The target is the UPF0102 protein PSPTO_4420 from Pseudomonas syringae pv. tomato: MIPRSTRQQAGREAEAFALQFLQQQGLRLIEQNWLCKRGELDLVMLDGDTVVFVEVRYRRHCGWGGAVESVDFRKQGKLVTAAQLFLQQVSCWADYPCRFDVIAIEGSPGSFDGSTVPLNWIKSAFDS

The starting binder is a 118-residue nanobody: ELQLVESGGGLVQAGGSLTVSCAASGFTFSDYLMHWSRQAPGKERELVATIRSDGSTNYADTVKGRFTISRDNAKNTLYLQMNSLKPEDTAMYYCARRDRLKITGNYWGQGTQVTVSG

Backbone model:
């Protein structure tokens, strides 16, 4: 059993790895861990002129299905609401084309060094 | 009611040039980022070029140096000048503006067909 503090740190490390990966793919960071009263956006990135809201999902065990890549309906609603609030509050991005992506990271601790790619990037994972 | 109407498409030989345009109405055109996207048969829609309200632009790598996006805010018109056309540029070309009511939604025109023979 992994302590809660160790699991939270693994999640933050997975998010940092996802950010580094996306930056290597040419995306620019707009905002990280943007918090509002209705939810949180993990990464807000710019891919060319498309604003990309990236949900980062981490799972230690990669042997049970692809459920980590899918975002359930309730979570999708929270992400859409948070994205709407982001665009209202940070209005310089309000008219840019947008999409929602998922980065799914599966594997053992220590796989975050980048030598093995333990990551699945699902572009346009859901619509609003 | 918001409308976007593309025109100027047609058949052109490889290496040739063509300008497509988009007449906009129903919103304050000068306030919005506008973009061109294209969709070839059997492929996903691809963002081609953007122009912000301040006139600054950006391009997909596949068209950089060959295509020029521009706008005439007095005429509410968006343009795409396409030079050095290749058969790979064959697609339906759409002008678009984001739908502020939906995160991933856009207002699209009907599109104008560009066919590059060659």
């Amino acid at each position: 059993m992994i302590p809660r503090s160790t699991r939270q740190q693994a999640g933050r490390e997975a998010e940092a790895f996802a950010l580094q990966f996306l930056q290597q793919q040419g995306l620019r960071l707009i905002e990280q861990n943007w918090l509002c009263k209705r939810g949180e956006l993990d990464l807000v990135m710019l891919d060319g002129d498309t604003v990309v809201f990236v949900e980062v999902r981490y799972r230690r065990h990669c042997g049970w299905g692809g459920a980590v890549e899918s975002v359930d309906f309730r979570k999708q609603g929270k992400l859409v609401t948070a994205a709407q609030l982001f665009l209202q509050q940070v209005s310089c991005w309000a008219d840019y084309p947008c999409r929602f992506d998922v980065i799914a990271i599966e594997g053992s601790p220590g796989s975050f060094d980048g030598s093995t790619v333990p990551l699945n990037w699902i572009k346009s994972a859901f619509d609003s | 009611e918001l409308q976007l109407v593309e025109s100027g498409g047609g058949l052109v030989q490889a290496g040739g040039s063509l300008t497509v345009s988009c007449a906009a109405s129903g919103f304050t055109f000068s306030d919005y980022l506008m973009h061109w996207s294209r969709q070839a048969p059997g492929k996903e829609r691809e963002l081609v070029a953007t122009i912000r309200s301040d006139g600054s632009t950006n391009y997909a790598d596949t068209v950089k140096g060959r295509f020029t996006i521009s706008r005439d805010n007095a005429k509410n018109t968006l343009y795409l000048q396409m030079n050095s056309l290749k058969p790979e540029d064959t697609a339906m070309y759409y002008c678009a503006r984001r739908d502020r009511l939906k995160i991933t939604g856009n207002y699209w025109g009907q599109g104008t067909q560009v066919t590059v023979s060659g």

The site combines a helical stretch of the target (V80, A83, Q84, L87), strand residues C98 and F100, and loops carrying D49, D95 to P97, D127 and S128. Numbering runs sequentially along each chain and follows no antibody scheme. All structures and outcomes here are computed predictions, untested by experiment.

We begin with N58I/R98S/I103L. Binder N58, in CDR2, lies against target D49. In CDR3, R98 hydrogen-bonds to the backbone of target A94 and Y96, while I103 nestles among target residues including F53, A83 and F100. Predicted affinity drops sharply, and the start remains the baseline. No reliable pose emerges, so the loss cannot be assigned to one substitution.

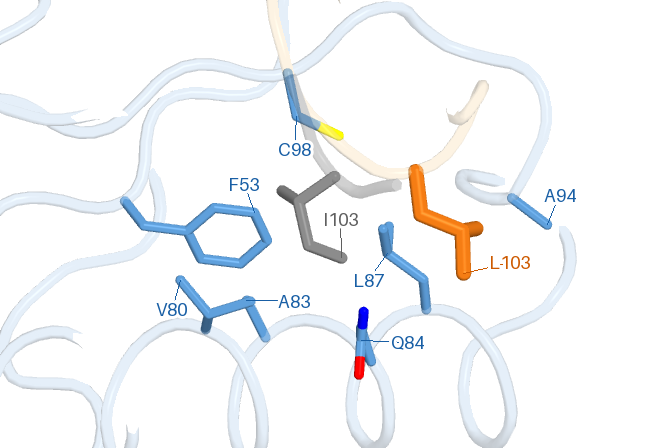
I103L near target F53, A83 and Q84, with the old side chain gray, the new one orange and target residues blue. Only one of the repeated predictions is pictured each time, with dashes for its possible hydrogen bonds; the description keeps to bonds found in a majority of the models.

In N58F/R98N/R100Y, binder N58 and R98 change together with R100, a CDR3 residue salt-bridged to target D95. Modelled binding deteriorates badly against the baseline. The binder cannot be placed with confidence, though removing two positive charges beside an aspartate is a plausible cause.

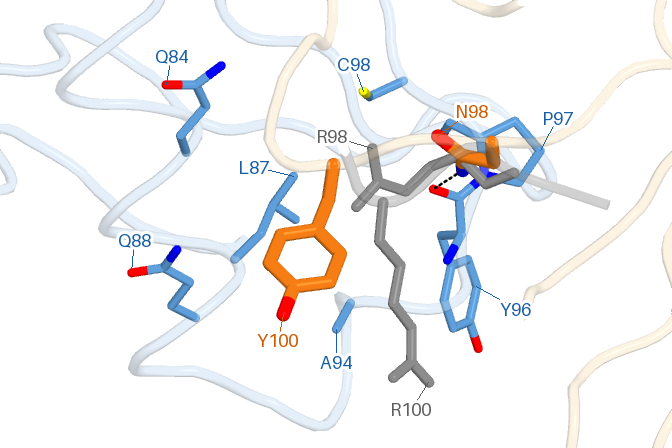
R98N and R100Y near target Q84, A94 and Y96.

H35W/L101S/N106Y alters CDR1 H35, which rests on target P97, and CDR3 L101 and N106, which graze target Q84 and P97 respectively. In this mutant, predicted binding is stronger, and it becomes the baseline. W35 and Y106 both meet target P97, Y106 hydrogen-bonds to the target C98 backbone, and the S101 backbone bonds to target Q84. Aromatic rings suit a proline surface, but any of the three substitutions could contribute.

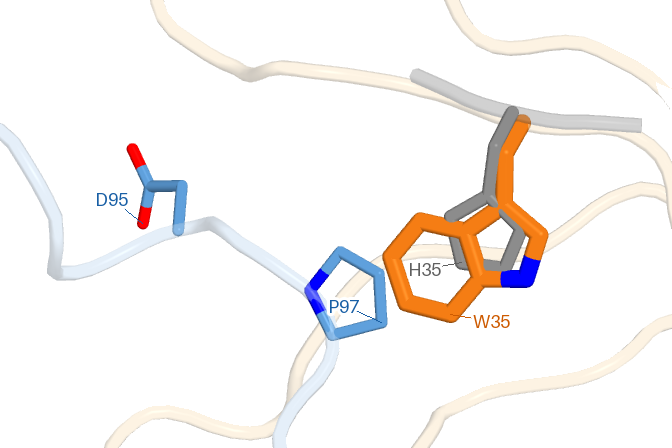
H35W beside target D95 and P97.

D31S/W35H/S101G takes the tryptophan off target P97, replaces S101 at target Q84, and changes CDR1 D31, which only brushes target D95. Introducing these is expected to lower binding. H35 still contacts the proline and S31 remains peripheral, while G101 lacks the backbone hydrogen bond. The smaller ring or a more flexible CDR3 could be responsible.

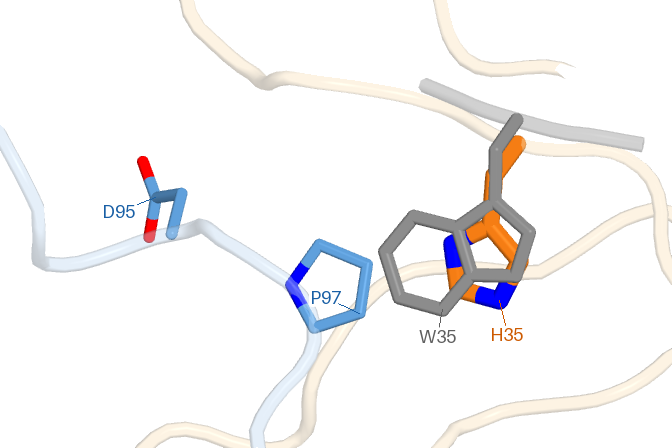
W35H beside target D95 and P97.

W35H/N58T/R98L changes the binder residues facing target P97, D49 and the A94 to Y96 backbone, respectively. Computed affinity stands far below the baseline's, with no dependable pose. Leucine cannot supply arginine's side-chain hydrogen bonds, which may be part of the reason.

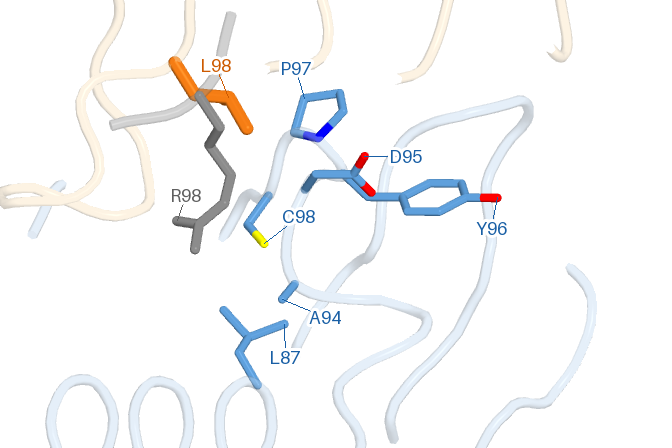
R98L near target A94, D95 and Y96.

T104L replaces a CDR3 threonine that touches target R99 and F100 and hydrogen-bonds to target S128. The prediction is an improvement on the baseline, and the substitution is carried forward. L104 sits against target F100 and S128, keeping its backbone bond to S128, while binder I103 loses its contacts with target C98 and S128. Hydrophobic packing here is apparently worth more than the hydroxyl's hydrogen bonds.

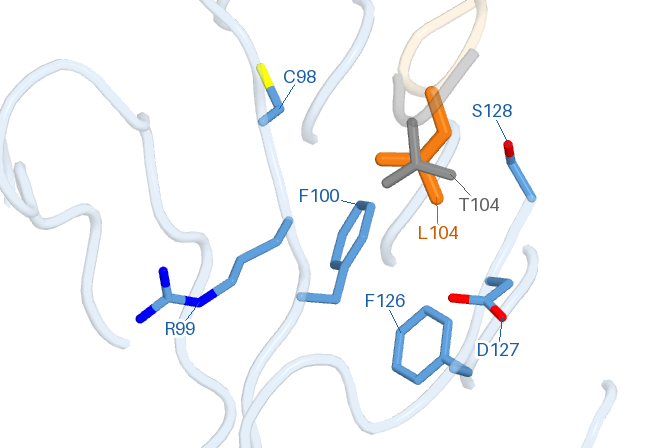
T104L beside target R99, F100 and S128.

S56G removes a CDR2 side chain that makes no consistent contact with the target. Predicted affinity goes up, giving a new baseline. G56 makes no steady contact either, but its neighbors shift: R52 packs against target D49 and gives up a hydrogen bond to target Y96, and N58 reaches target G48. In CDR3, L104 gains target Q84 as I103 leaves target V80. Glycine may let CDR2 settle differently, although the contacts do not directly explain the gain.

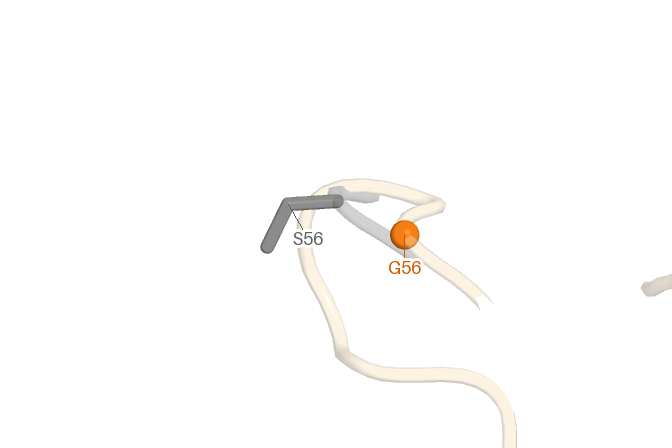
S56G, with no target residue near enough to be drawn.

R98D/K102H/I103L reverses the charge facing target A94 to Y96 and changes two CDR3 residues at target Q84, which K102 skims and I103 contacts. Modelled binding deteriorates severely, and no convincing pose is found. Repulsion between the new aspartate and target D95 is a reasonable suspect.

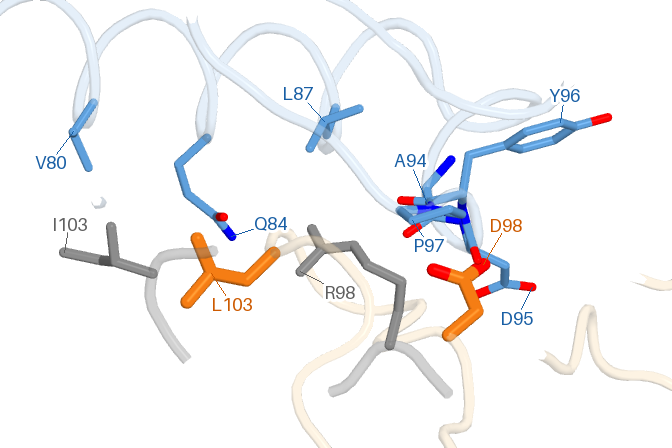
R98D and I103L near target Q84, D95 and Y96, with the mutant laid onto the earlier design's pose.

N58H/R98I/K102Q alters binder N58, now against target G48 and D49, along with the backbone-binding R98 and the peripheral K102. In this mutant, the predicted association is much weaker than in the baseline. H58 keeps its contacts and Q102 has no steady partner. I98 touches only target D95, without hydrogen bonds, and L104 loses target A83 and its bond to target Q84. The contacts point mainly to the missing arginine.

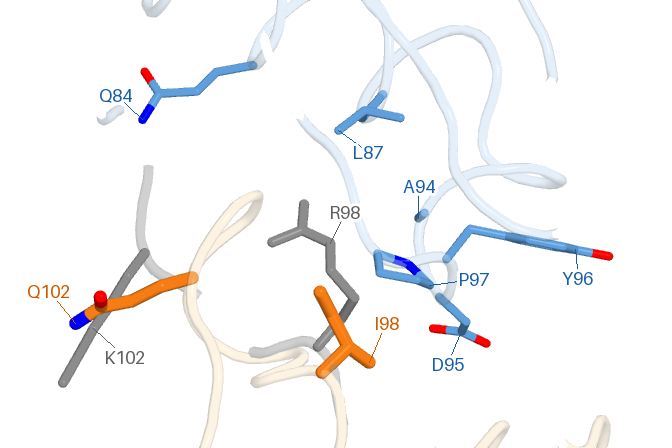
R98I and K102Q near target Q84, A94 and D95.

W35G strips away the CDR1 ring that covers target P97. This alone is predicted to lower binding greatly, leaving the pose uncertain. Glycine probably leaves a gap over the proline and may also destabilize the nanobody.

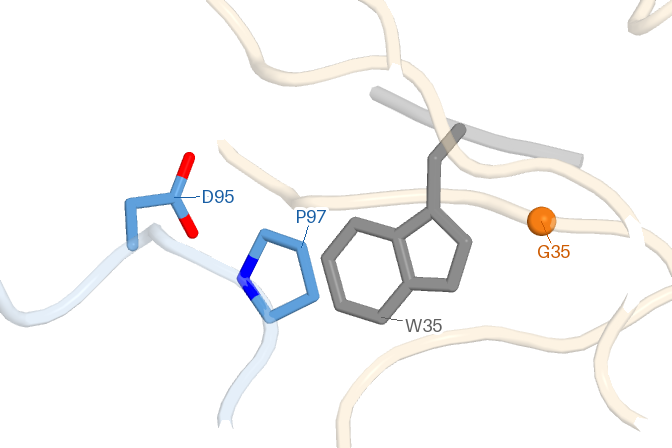
W35G beside target D95 and P97.

L33A shortens the CDR1 leucine lying against target Y96. Computed affinity ends up far below the baseline's. A33 merely brushes target D95, and in CDR3, L104 loses packing with target Q84 while I103 regains target V80. Alanine seems too short to cover the tyrosine.

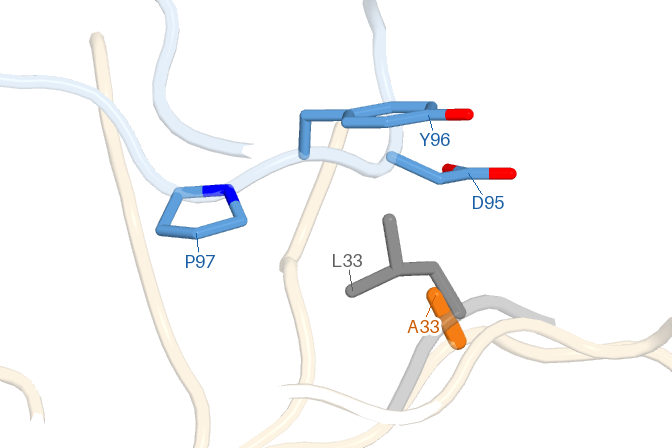
L33A near target D95, Y96 and P97.

I103V trims a residue whose only steady partner in the baseline is target Q84. The prediction shows essentially no change, and the baseline keeps isoleucine. Yet the loop rearranges: V103 contacts target F53, V80, A83, L87, C98 and F100 and takes over the backbone bond to Q84, while binder L104 withdraws from V80 and A83. The two neighbors appear able to take turns in one hydrophobic patch.

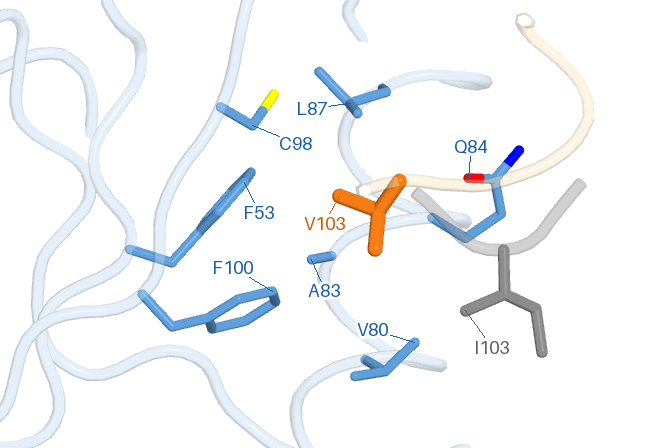
I103V among target F53, V80, A83 and F100, with the old binder laid onto the new pose.

R98Y changes only the arginine that bonds to the backbone of target A94 and Y96. Predicted affinity falls steeply. Y98 touches target D95 but makes neither hydrogen bond, and binder L104 again loses target A83 and its bond to Q84. This isolates position 98 and suggests that bulk cannot replace arginine's charge and hydrogen-bond donors.

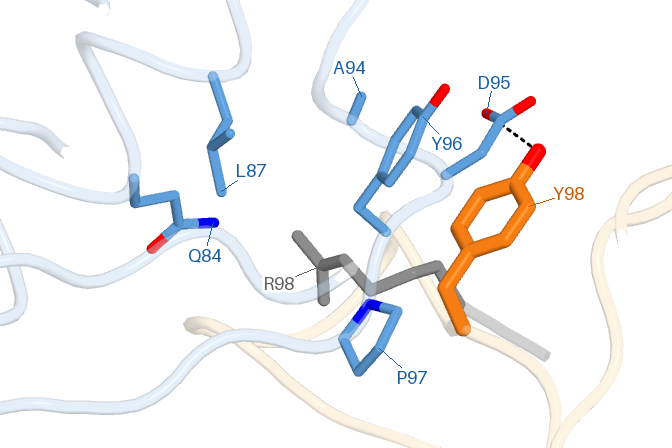
R98Y near target A94, D95 and Y96.

N58F/R98F/L104W puts aromatics in place of N58 at target G48 and D49, R98 at target A94 to Y96, and L104, which spans target V80, A83, Q84, F100 and S128. Modelled binding is far poorer than the baseline's, with no trustworthy pose. Losing R98 may be sufficient, so we learn little about the other two.

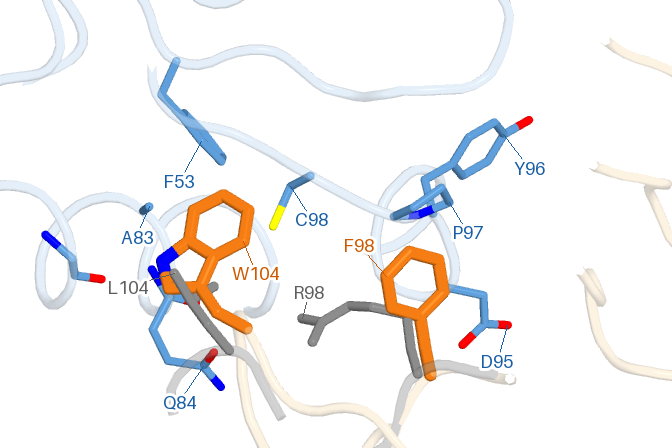
L104W and R98F near target V80, Q84 and Y96, with the mutant laid onto the earlier design's pose.

W35F/R52L/I103F changes the ring on target P97, the CDR2 arginine salt-bridged to target D49, and the isoleucine at target Q84. In this mutant, binding is predicted to be much weaker. F35 retains the proline, F103 enters the hydrophobic patch at L104's expense, and L52 touches target Y96. Binder L47 and N58 add contacts with target D49, but the salt bridge is gone. That is a likely cost, though not one tested alone.

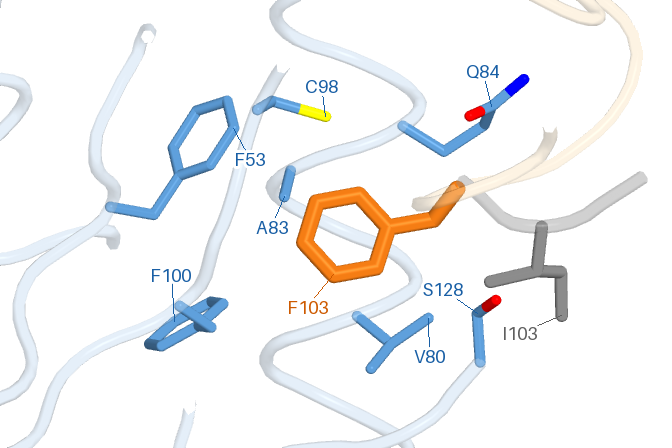
I103F among target F53, V80, A83 and F100, with the old binder laid onto the new pose.

W35H/K102R/L104T restores the original residues over target P97 and F100 and swaps the lysine that skims target Q84. Introducing these is expected to reduce binding. H35 stays on the proline, R102 just reaches target S128, and T104 recovers its hydrogen bonds to S128 but leaves the target helix. Both reversions plausibly sacrifice hydrophobic packing.

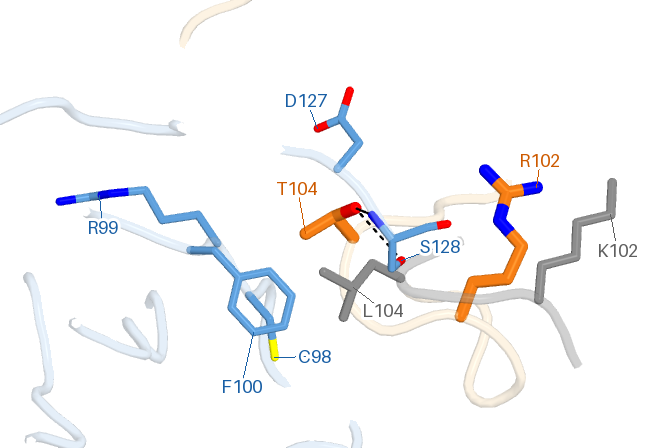
L104T and K102R near target R99, F100 and S128, with the old binder laid onto the new pose.

L33W/I103F/L104V enlarges the binder residues at target Y96 and Q84 and shortens the leucine between the target helix and F100. Computed affinity lies far below the baseline's. Crowding is possible, but there is no reliable pose from which to judge.

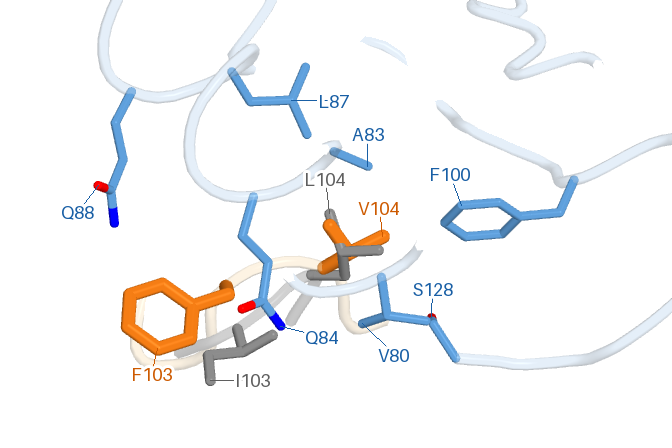
L104V and I103F near target V80, Q84 and F100.

The best design carries H35W/S56G/L101S/T104L/N106Y. Its interface is confidently modelled, and it is predicted to bind far better than the start.

Its sequence is: ELQLVESGGGLVQAGGSLTVSCAASGFTFSDYLMWWSRQAPGKERELVATIRSDGGTNYADTVKGRFTISRDNAKNTLYLQMNSLKPEDTAMYYCARRDRSKILGYYWGQGTQVTVSG

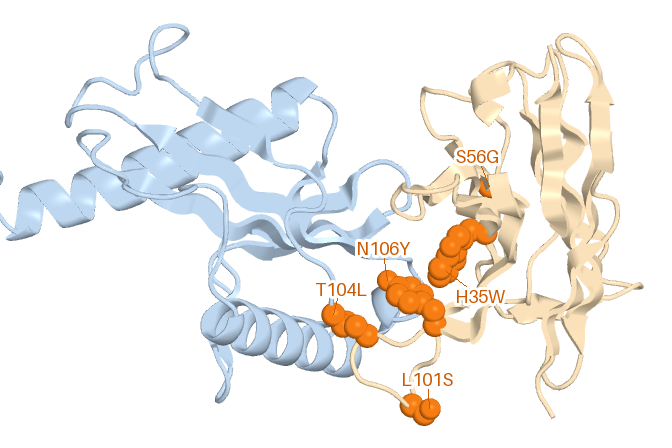
The final complex, with the target pale blue, the binder pale orange and side chains that differ from the start as orange spheres.

The predictions favor a binder that grips target A94 to P97 with arginine at 98 for the backbone, leucine at 33 for Y96, and a large aromatic, preferably tryptophan, at 35 for P97. A single substitution at each of these positions causes a large predicted loss. For the target's hydrophobic patch around V80, A83 and F100, they favor leucine over threonine at binder 104, with either isoleucine or valine at 103.

Around this core, glycine at binder 56 helps, apparently indirectly. Binder R52 and R100 pair with target D49 and D95 and look worth keeping, although they, like S101 and Y106, are tested only in combination. The changes to avoid, as modelled, are replacing R98, cutting back the side chains at 33 or 35 and, less certainly, putting bulky aromatics at 103 or 104.